User: The target is the thiamine biosynthesis protein ThiS from Sulfobacillus: MVITINGESSTIEHGMTVSGLLNSLGVTHQAVAVMVEGAIVSREQFGHVTLQPGQSVEIIRFVGGGY

The starting binder is a nanobody: QVQLQESGGGLVAAGGSLRLSCAASGNTGNIIYTGWYRQAPGKERELVASILISGKIYYADSVKGRFTISRDNAKNTVYLAMASLKPEDTAVYYCAAAAFVLAPDGTGYDGAEDYWGQGTQVTVSS

This is the structural model for those sequences.
């Protein structure tokens, strides 16, 4: 299925969760915030929120602090 | 910790306007997202509008063209200007924010947390 990540189209597996998306991108869950269709997804919900075709996802990584 | 306080709700006639304010206090420098949500009786809470730290803005289709979200960083306040109000806009409006949380050991951030206000009632009479 096709979604938009940070304004760019990406093809992902059907039924992927936010957690699954982050793992597939090689992004650790530390120091990221995720919004789906403009709505915040809390970190507790990453494993429970399933992505749908055509959704817009924003991933914000904080790069000014931790290693 | 971030604390959010909504204000500006009330009763207004259809076609009228209101401006909601969401004032943030606490560790406001770590906020990366502020959003307005609403919940009408018998309905699920839904996103109305949001603004990212980058300035990117999102509106729900039902309010696009009528509502405007804006941010005043000097006051740590996000506004929702609501025009051409309809009875269908009647709901409790909540402010929500996401902010990166400092790790307890000072080595960086321990991820993002979301924070919610108590809600302000908007009632649009026909």
């Amino acid at each position: 299925m096709v979604i938009t990540i940070n304004g760019e189209s990406s093809t992902i597996e059907h039924g992927m969760t936010v957690s699954g998306l982050l793992n597939s991108l090689g992004v650790t869950h530390q120091a990221v915030a995720v919004m789906v269709e403009g709505a915040i997804v809390s970190r507790e919900q990453f494993g429970h929120v399933t992505l749908q075709p055509g959704q817009s996802v924003e991933i914000i990584r904080f790069v000014g602090g931790g290693y | 910790q971030v604390q959010l306080q909504e204000s500006g709700g009330g009763l207004v006639a259809a076609g009228g306007s209101l401006r909601l304010s969401c004032a943030a206090s606490g560790n406001t420098g770590n906020i990366i997202y502020t959003g307005w949500y609403r919940q009408a009786p018998g309905k699920e809470r839904e996103l109305v509008a949001s603004i990212l730290i980058s300035g990117k803005i999102y509106y729900a289709d039902s309010v696009k063209g009528r509502f405007t979200i804006s941010r005043d960083n000097a006051k740590n306040t996000v506004y929702l200007a609501m025009a051409s109000l309809k009875p269908e806009d009647t709901a409790v409006y909540y402010c929500a924010a996401a902010a990166f949380v400092l790790a307890p050991d000072g080595t960086g951030y321990d991820g993002a947390e979301d924070y919610w206000g108590q809600g302000t009632q908007v009632t649009v009479s026909s």

How does it sit on the target?

Reply: All structures and effects here are a structural model's predictions, plausible but untested. Numbering is sequential along each chain, and residues are the binder's unless marked as the target's.

Y33, Y37, L47, S50 and Y58 gather around the target's E37 to I40 loop, with Y33, Y37 and S50 hydrogen-bonding to its backbone. K56 pairs with target E58. In CDR3, F100 lies against target V32, I60, R61 and F62, while E113 and D114 sit near target E44.

User: G108 has no steady contact, and A112 rests on target A33. If G108Y and A112G are made, does predicted binding suffer?

Reply: Yes, severely, and the mutant has no reliable placement. Either substitution could disturb the shape of CDR3.

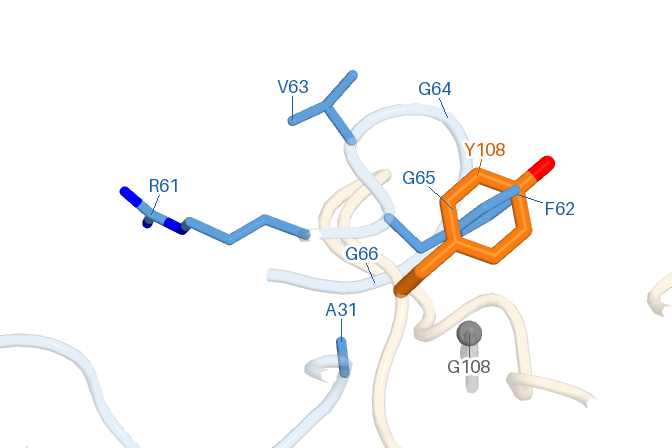
G108Y overlaid on the earlier pose near target A31 and F62, with the old residue gray, the new orange and the target's blue. Only one of the repeated predictions is pictured each time, with dashes for its possible hydrogen bonds; the text follows the consensus of the predictions, so the two can differ.

User: Y33 touches target M35, G38, A39 and I40, and both it and S50 hydrogen-bond to the target G38 backbone. Do Y33R and S50D weaken the modelled interaction?

Reply: Yes, greatly. No clear pose emerges, perhaps because charged groups are costly to bury against this loop.

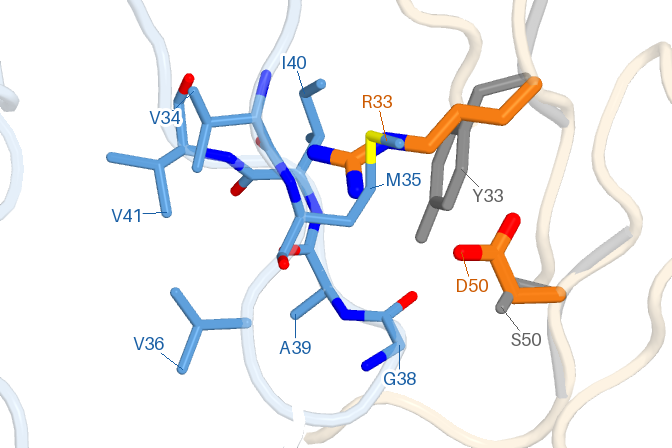
Y33R and S50D overlaid on the earlier pose near target M35, G38 and I40.

User: Which direction does predicted affinity move with Y33F alone, at that same loop contact?

Reply: Sharply downward, leaving the pose uncertain. Phenylalanine lacks only the hydroxyl, which suggests that the hydrogen bond to target G38 matters.

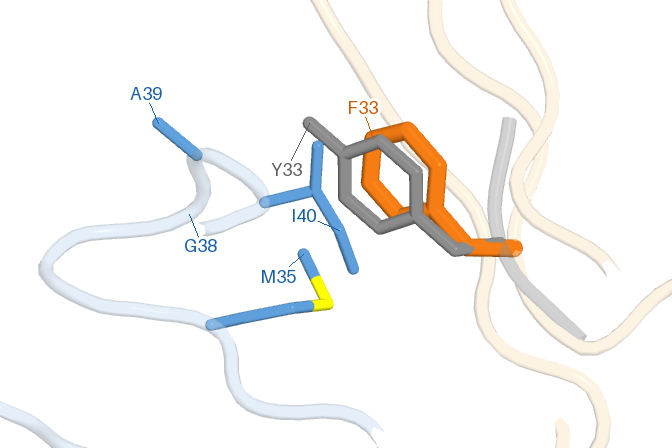
Y33F beside target M35, G38, A39 and I40.

User: K56 forms a salt bridge with target E58. If we make K56H, plus Y33I at the loop, do we lose predicted affinity?

Reply: Yes, it falls steeply, and the binder finds no settled position. Losing the tyrosine and losing the lysine's charge may both contribute.

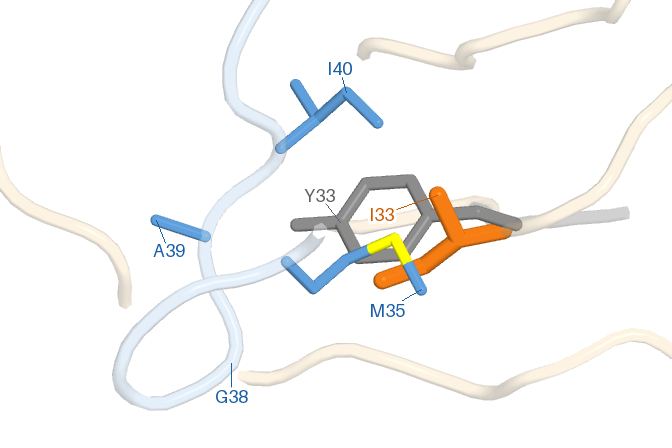
Y33I overlaid on the earlier pose near target M35, G38 and I40.

User: Y109 leans on target F62, and D110 makes a backbone hydrogen bond with target R43. Is the Y109L, D110S mutant expected to retain less affinity than the current lead?

Reply: Yes, far less, with no dependable pose. Lost aromatic packing is plausible, though the substitutions cannot be separated.

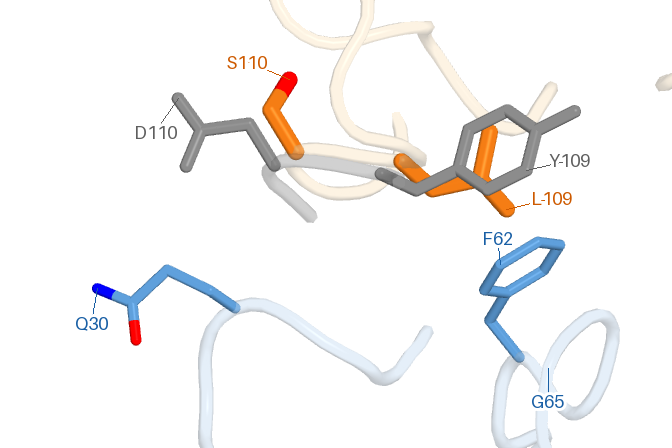
Y109L and D110S with target Q30, F62 and G65.

User: I32 contacts target I60, and G111 grazes target R43. Tell me if I32F with G111V compromises predicted binding.

Reply: No, it is about the same, so the starting design remains the current lead. F32 reaches target A33 and I40 as well as I60, while V111 has no lasting contact. The wider packing brings no evident net benefit.

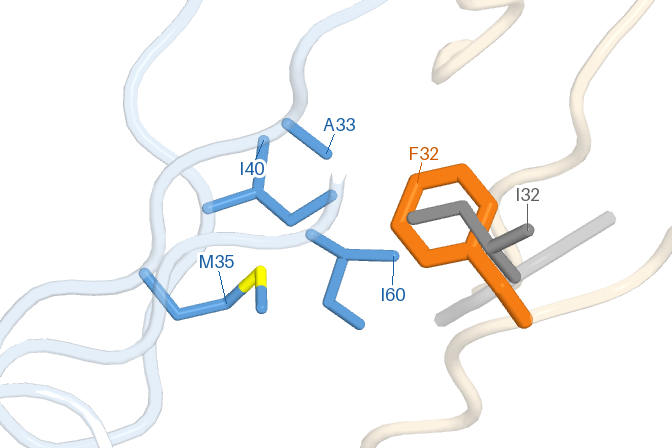
I32F among target A33, M35, I40 and I60.

User: D110 has its backbone bond with target R43, and D114 sits near the like-charged target E44. If D110E and D114L are made, does predicted binding suffer?

Reply: No, it improves, and both carry forward into the current lead. E110 keeps the backbone bond and L114 settles against target I40, though Y33 loses its packing against target G38. Trading charge repulsion for hydrophobic contact is a likely reason, but neither substitution is tested alone.

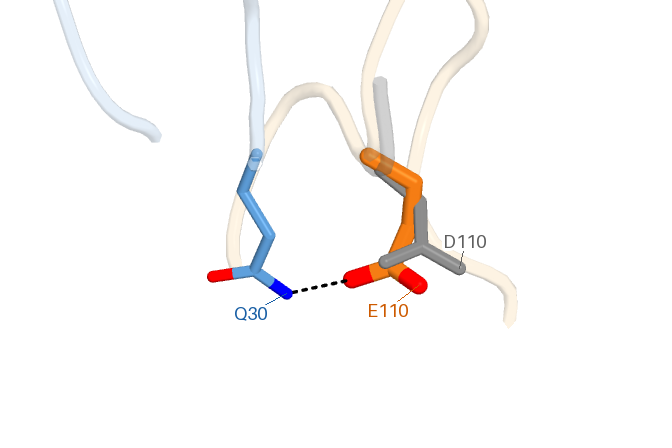
D110E near target Q30.

User: Y58 lies across target E37 and G38. Does Y58L weaken the modelled interaction?

Reply: Yes, drastically, and the binder cannot be placed with confidence. A flat ring probably covers this loop better than a branched side chain.

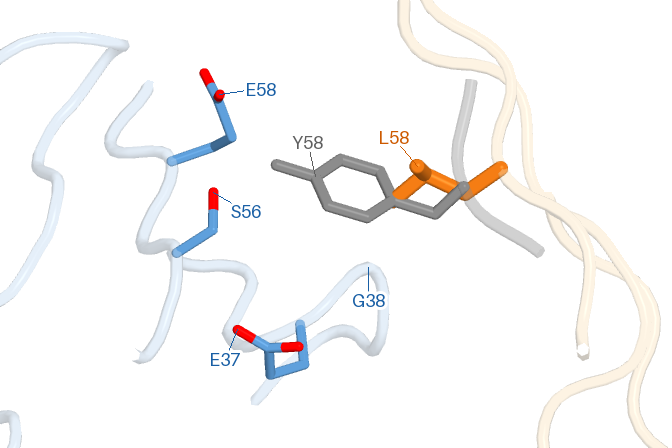
Y58L with target E37, G38, S56 and E58.

User: K56 pairs with target E58, and F100 now touches target A31, V32, I60, R61 and F62. Which way does predicted affinity move with K56H and F100M?

Reply: Downward. H56 touches target E58 without the salt bridge, and M100 keeps only target F62. I32 picks up target F62, while A112 leaves target A33. Either substitution could account for the decline.

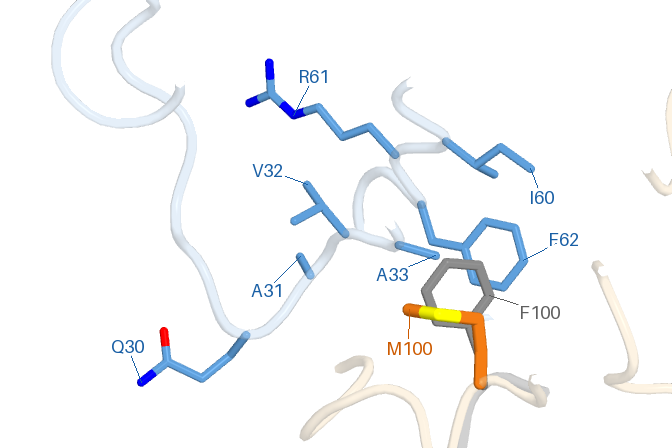
F100M beside target A31, V32, I60 and F62.

User: T107 only brushes target G66. If we make T107G, do we lose predicted affinity?

Reply: No, it is roughly kept, though the substitution is not carried forward. G107 makes no steady contact, so this side chain seems to contribute little.

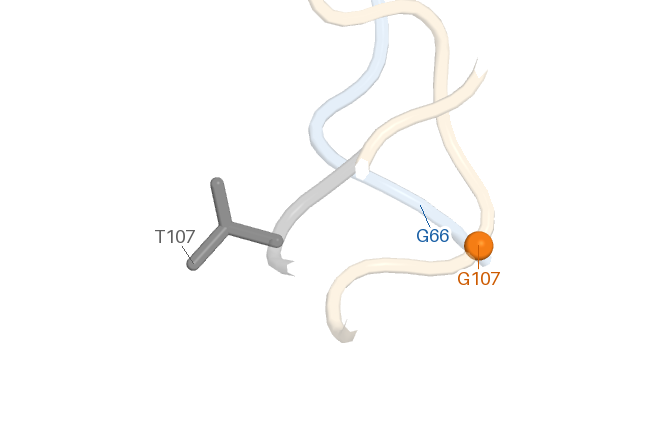
T107G near target G66, with the old binder overlaid on the new pose.

User: Y58 covers target E37 and G38, and G106 skims target Y67. Is the Y58N, G106Q mutant expected to retain less affinity than the current lead?

Reply: Yes, it retains less. N58 still meets target E37 and G38, and Q106 has no stable partner. The contacts do not explain the drop, though the missing ring may matter.

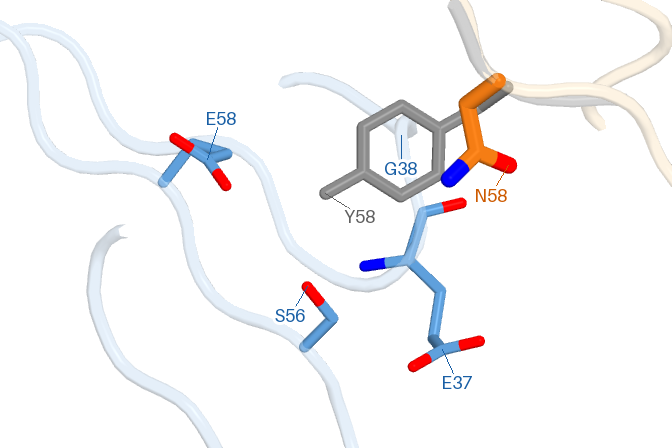
Y58N with target E37, G38, S56 and E58.

User: A112 rests on target A33. Tell me if A112P compromises predicted binding.

Reply: It doesn't; it strengthens it, and A112P joins the current lead. P112 stays on target A33, while G111 gains backbone hydrogen bonds to the target's V32 main chain and to its R43. Proline probably stiffens CDR3 in a shape that presents the neighboring backbone to the target.

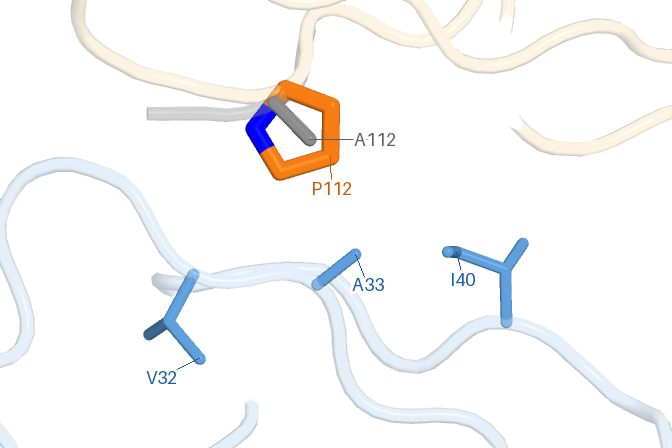
A112P beside target V32, A33 and I40.

User: F100 now nestles among target A31, V32, I60 and F62. If F100L is made, does predicted binding suffer?

Reply: Yes, it suffers. L100 reaches only target F62, which I32 now touches too, and G111 loses its bond to target V32. Leucine is hydrophobic but apparently too small to span this patch.

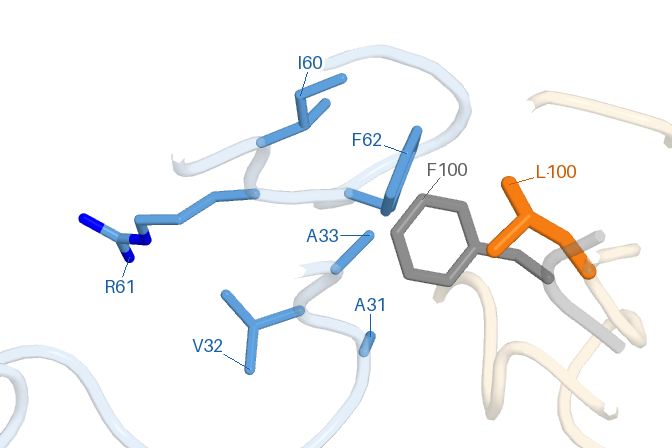
F100L beside target A31, V32, I60 and F62.

User: F100 spans that patch, and E110 now just grazes target Q30 and A31. Do F100V and E110H weaken the modelled interaction?

Reply: Yes, they weaken it. V100 keeps only target F62, and H110 brushes target Q30. I32 gains target F62 and E113 forms a salt bridge with target R43, seemingly too little to offset the lost ring.

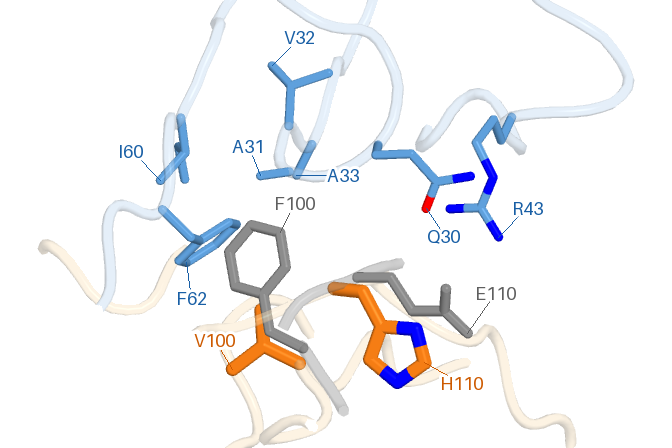
F100V and E110H with target Q30, V32, R43, I60 and F62.

User: S50 hydrogen-bonds to the target G38 backbone. Which direction does predicted affinity move with S50R?

Reply: Far downward, with no convincing pose. Arginine probably cannot fit where serine approaches the loop so closely.

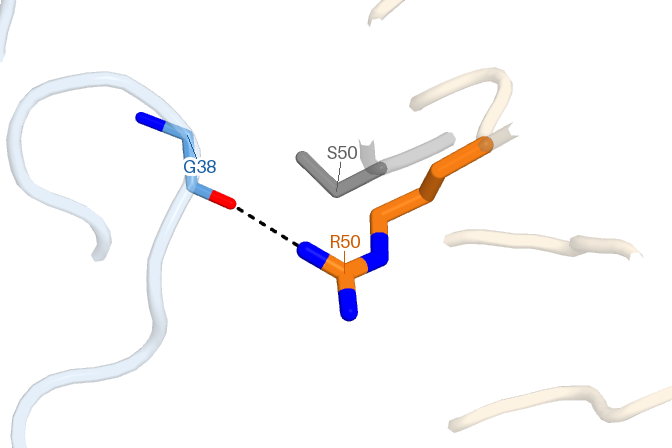
S50R beside target G38.

User: Y109 contacts target F62, and L114 contacts target I40. If we make Y109R and L114D, do we lose predicted affinity?

Reply: Yes, a great deal. R109 has no steady partner, and D114 merely skims target I40 and S42. G111 loses its bond to target V32, although E113 pairs with target R43. Charged residues appear to be poor replacements for these hydrophobic contacts, but their shares of the loss are unknown.

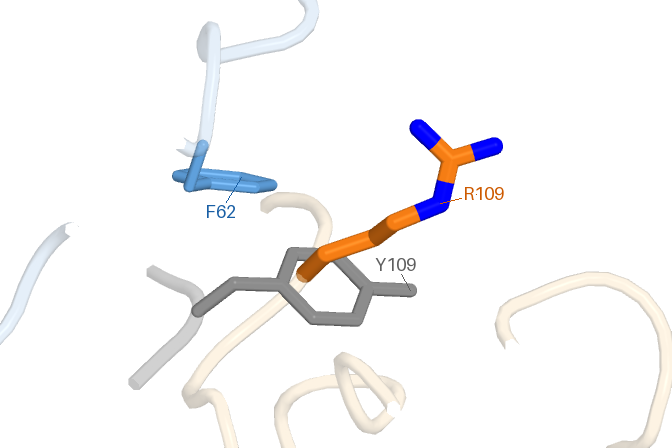
Y109R near target F62.

User: Y33 now presses against target M35 and I40 and bonds to the backbone of target G38 and I40. Is the Y33S mutant expected to retain less affinity than the current lead?

Reply: Yes, far less. S33 hardly reaches target M35, and Y37 loses its bond to target I40. I32 gains target A33 and P112 gains target I40, but serine's hydroxyl seems to lack the reach to replace tyrosine's.

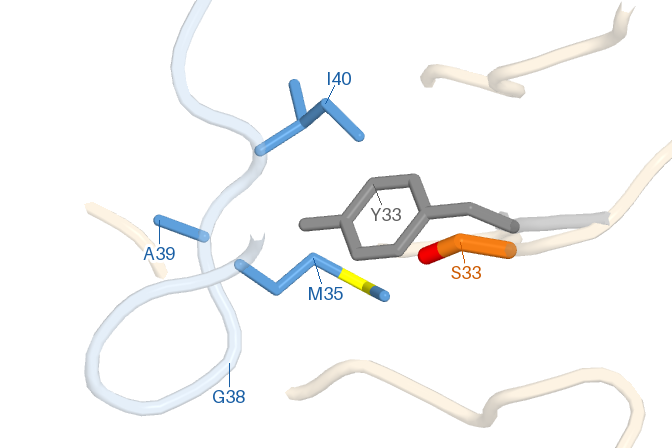
Y33S beside target M35, G38, A39 and I40.

User: Y58 covers target E37 and G38, and F100 fills the patch around target I60. Tell me if Y58Q with F100I compromises predicted binding.

Reply: Yes, badly. Q58 keeps the same neighbors, but I100 holds only target F62, which I32 gains and Y109 loses. Removing both rings probably loosens separate parts of the interface at once.

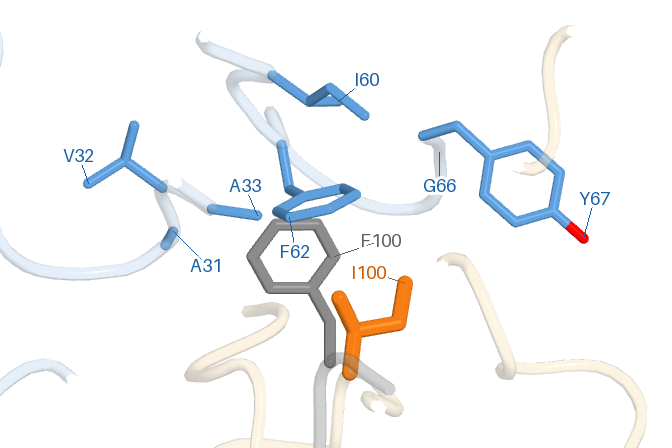
F100I with target A31, V32, I60 and F62.

User: Y33 still touches target M35 and I40 and bonds to the loop backbone. If Y33I is made alone, does predicted binding suffer?

Reply: Yes, heavily. I33 only brushes target M35 and G38, and the bonds from Y37 to target I40 and G111 to target V32 disappear. Hydrophobicity alone appears insufficient here.

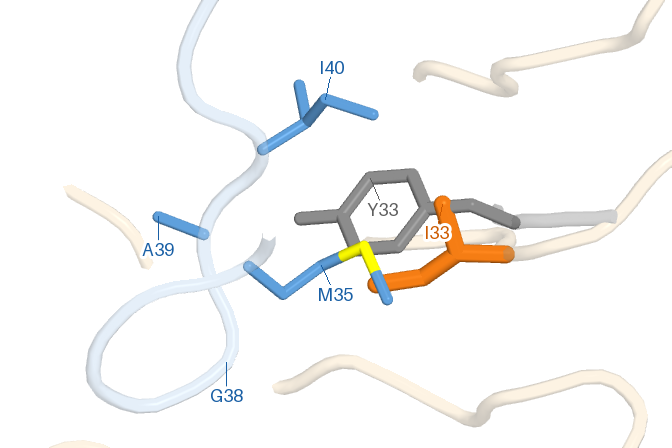
Y33I beside target M35, G38, A39 and I40.

User: Which design comes out best?

Reply: The one carrying D110E, A112P and D114L: QVQLQESGGGLVAAGGSLRLSCAASGNTGNIIYTGWYRQAPGKERELVASILISGKIYYADSVKGRFTISRDNAKNTVYLAMASLKPEDTAVYYCAAAAFVLAPDGTGYEGPELYWGQGTQVTVSS

It is predicted to bind far better than the start, with moderate confidence in its interface.

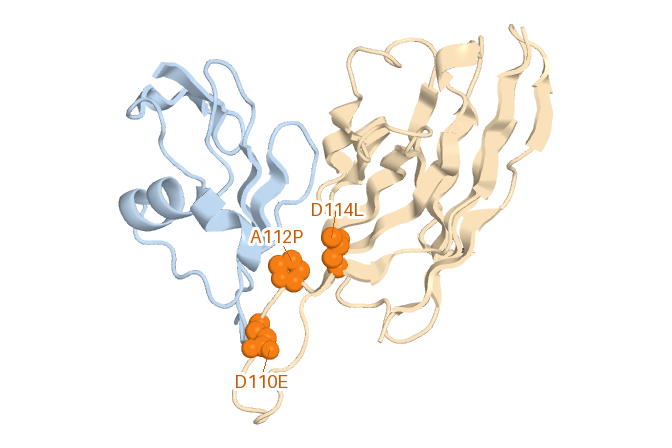
The final complex, with the target pale blue, the binder pale orange and the substituted side chains as orange spheres.

User: What does this target want from a binder?

Reply: The predictions favor a close fit to the target's E37 to I40 loop and hydrogen bonds to its backbone. That means tyrosine at 33, with both ring and hydroxyl, a small serine at 50 and a tyrosine ring at 58. Y37, L47 and L52 support this region but are never varied. The K56 salt bridge to target E58 looks worth keeping, though it is never tested alone.

In CDR3, they favor phenylalanine at 100 across target A31, V32, I60 and F62, and proline at 112 beside a glycine whose backbone bonds to the target. Paired substitutions also point to an aromatic at 109 against target F62 and a hydrophobic residue at 114 against target I40. Positions 32 and 107 appear more tolerant.

They disfavor replacing Y33, putting a bulky charged residue at 50, swapping the rings at 58 or 100 for non-aromatic side chains and, less certainly, placing charge at 109 or an acid at 114.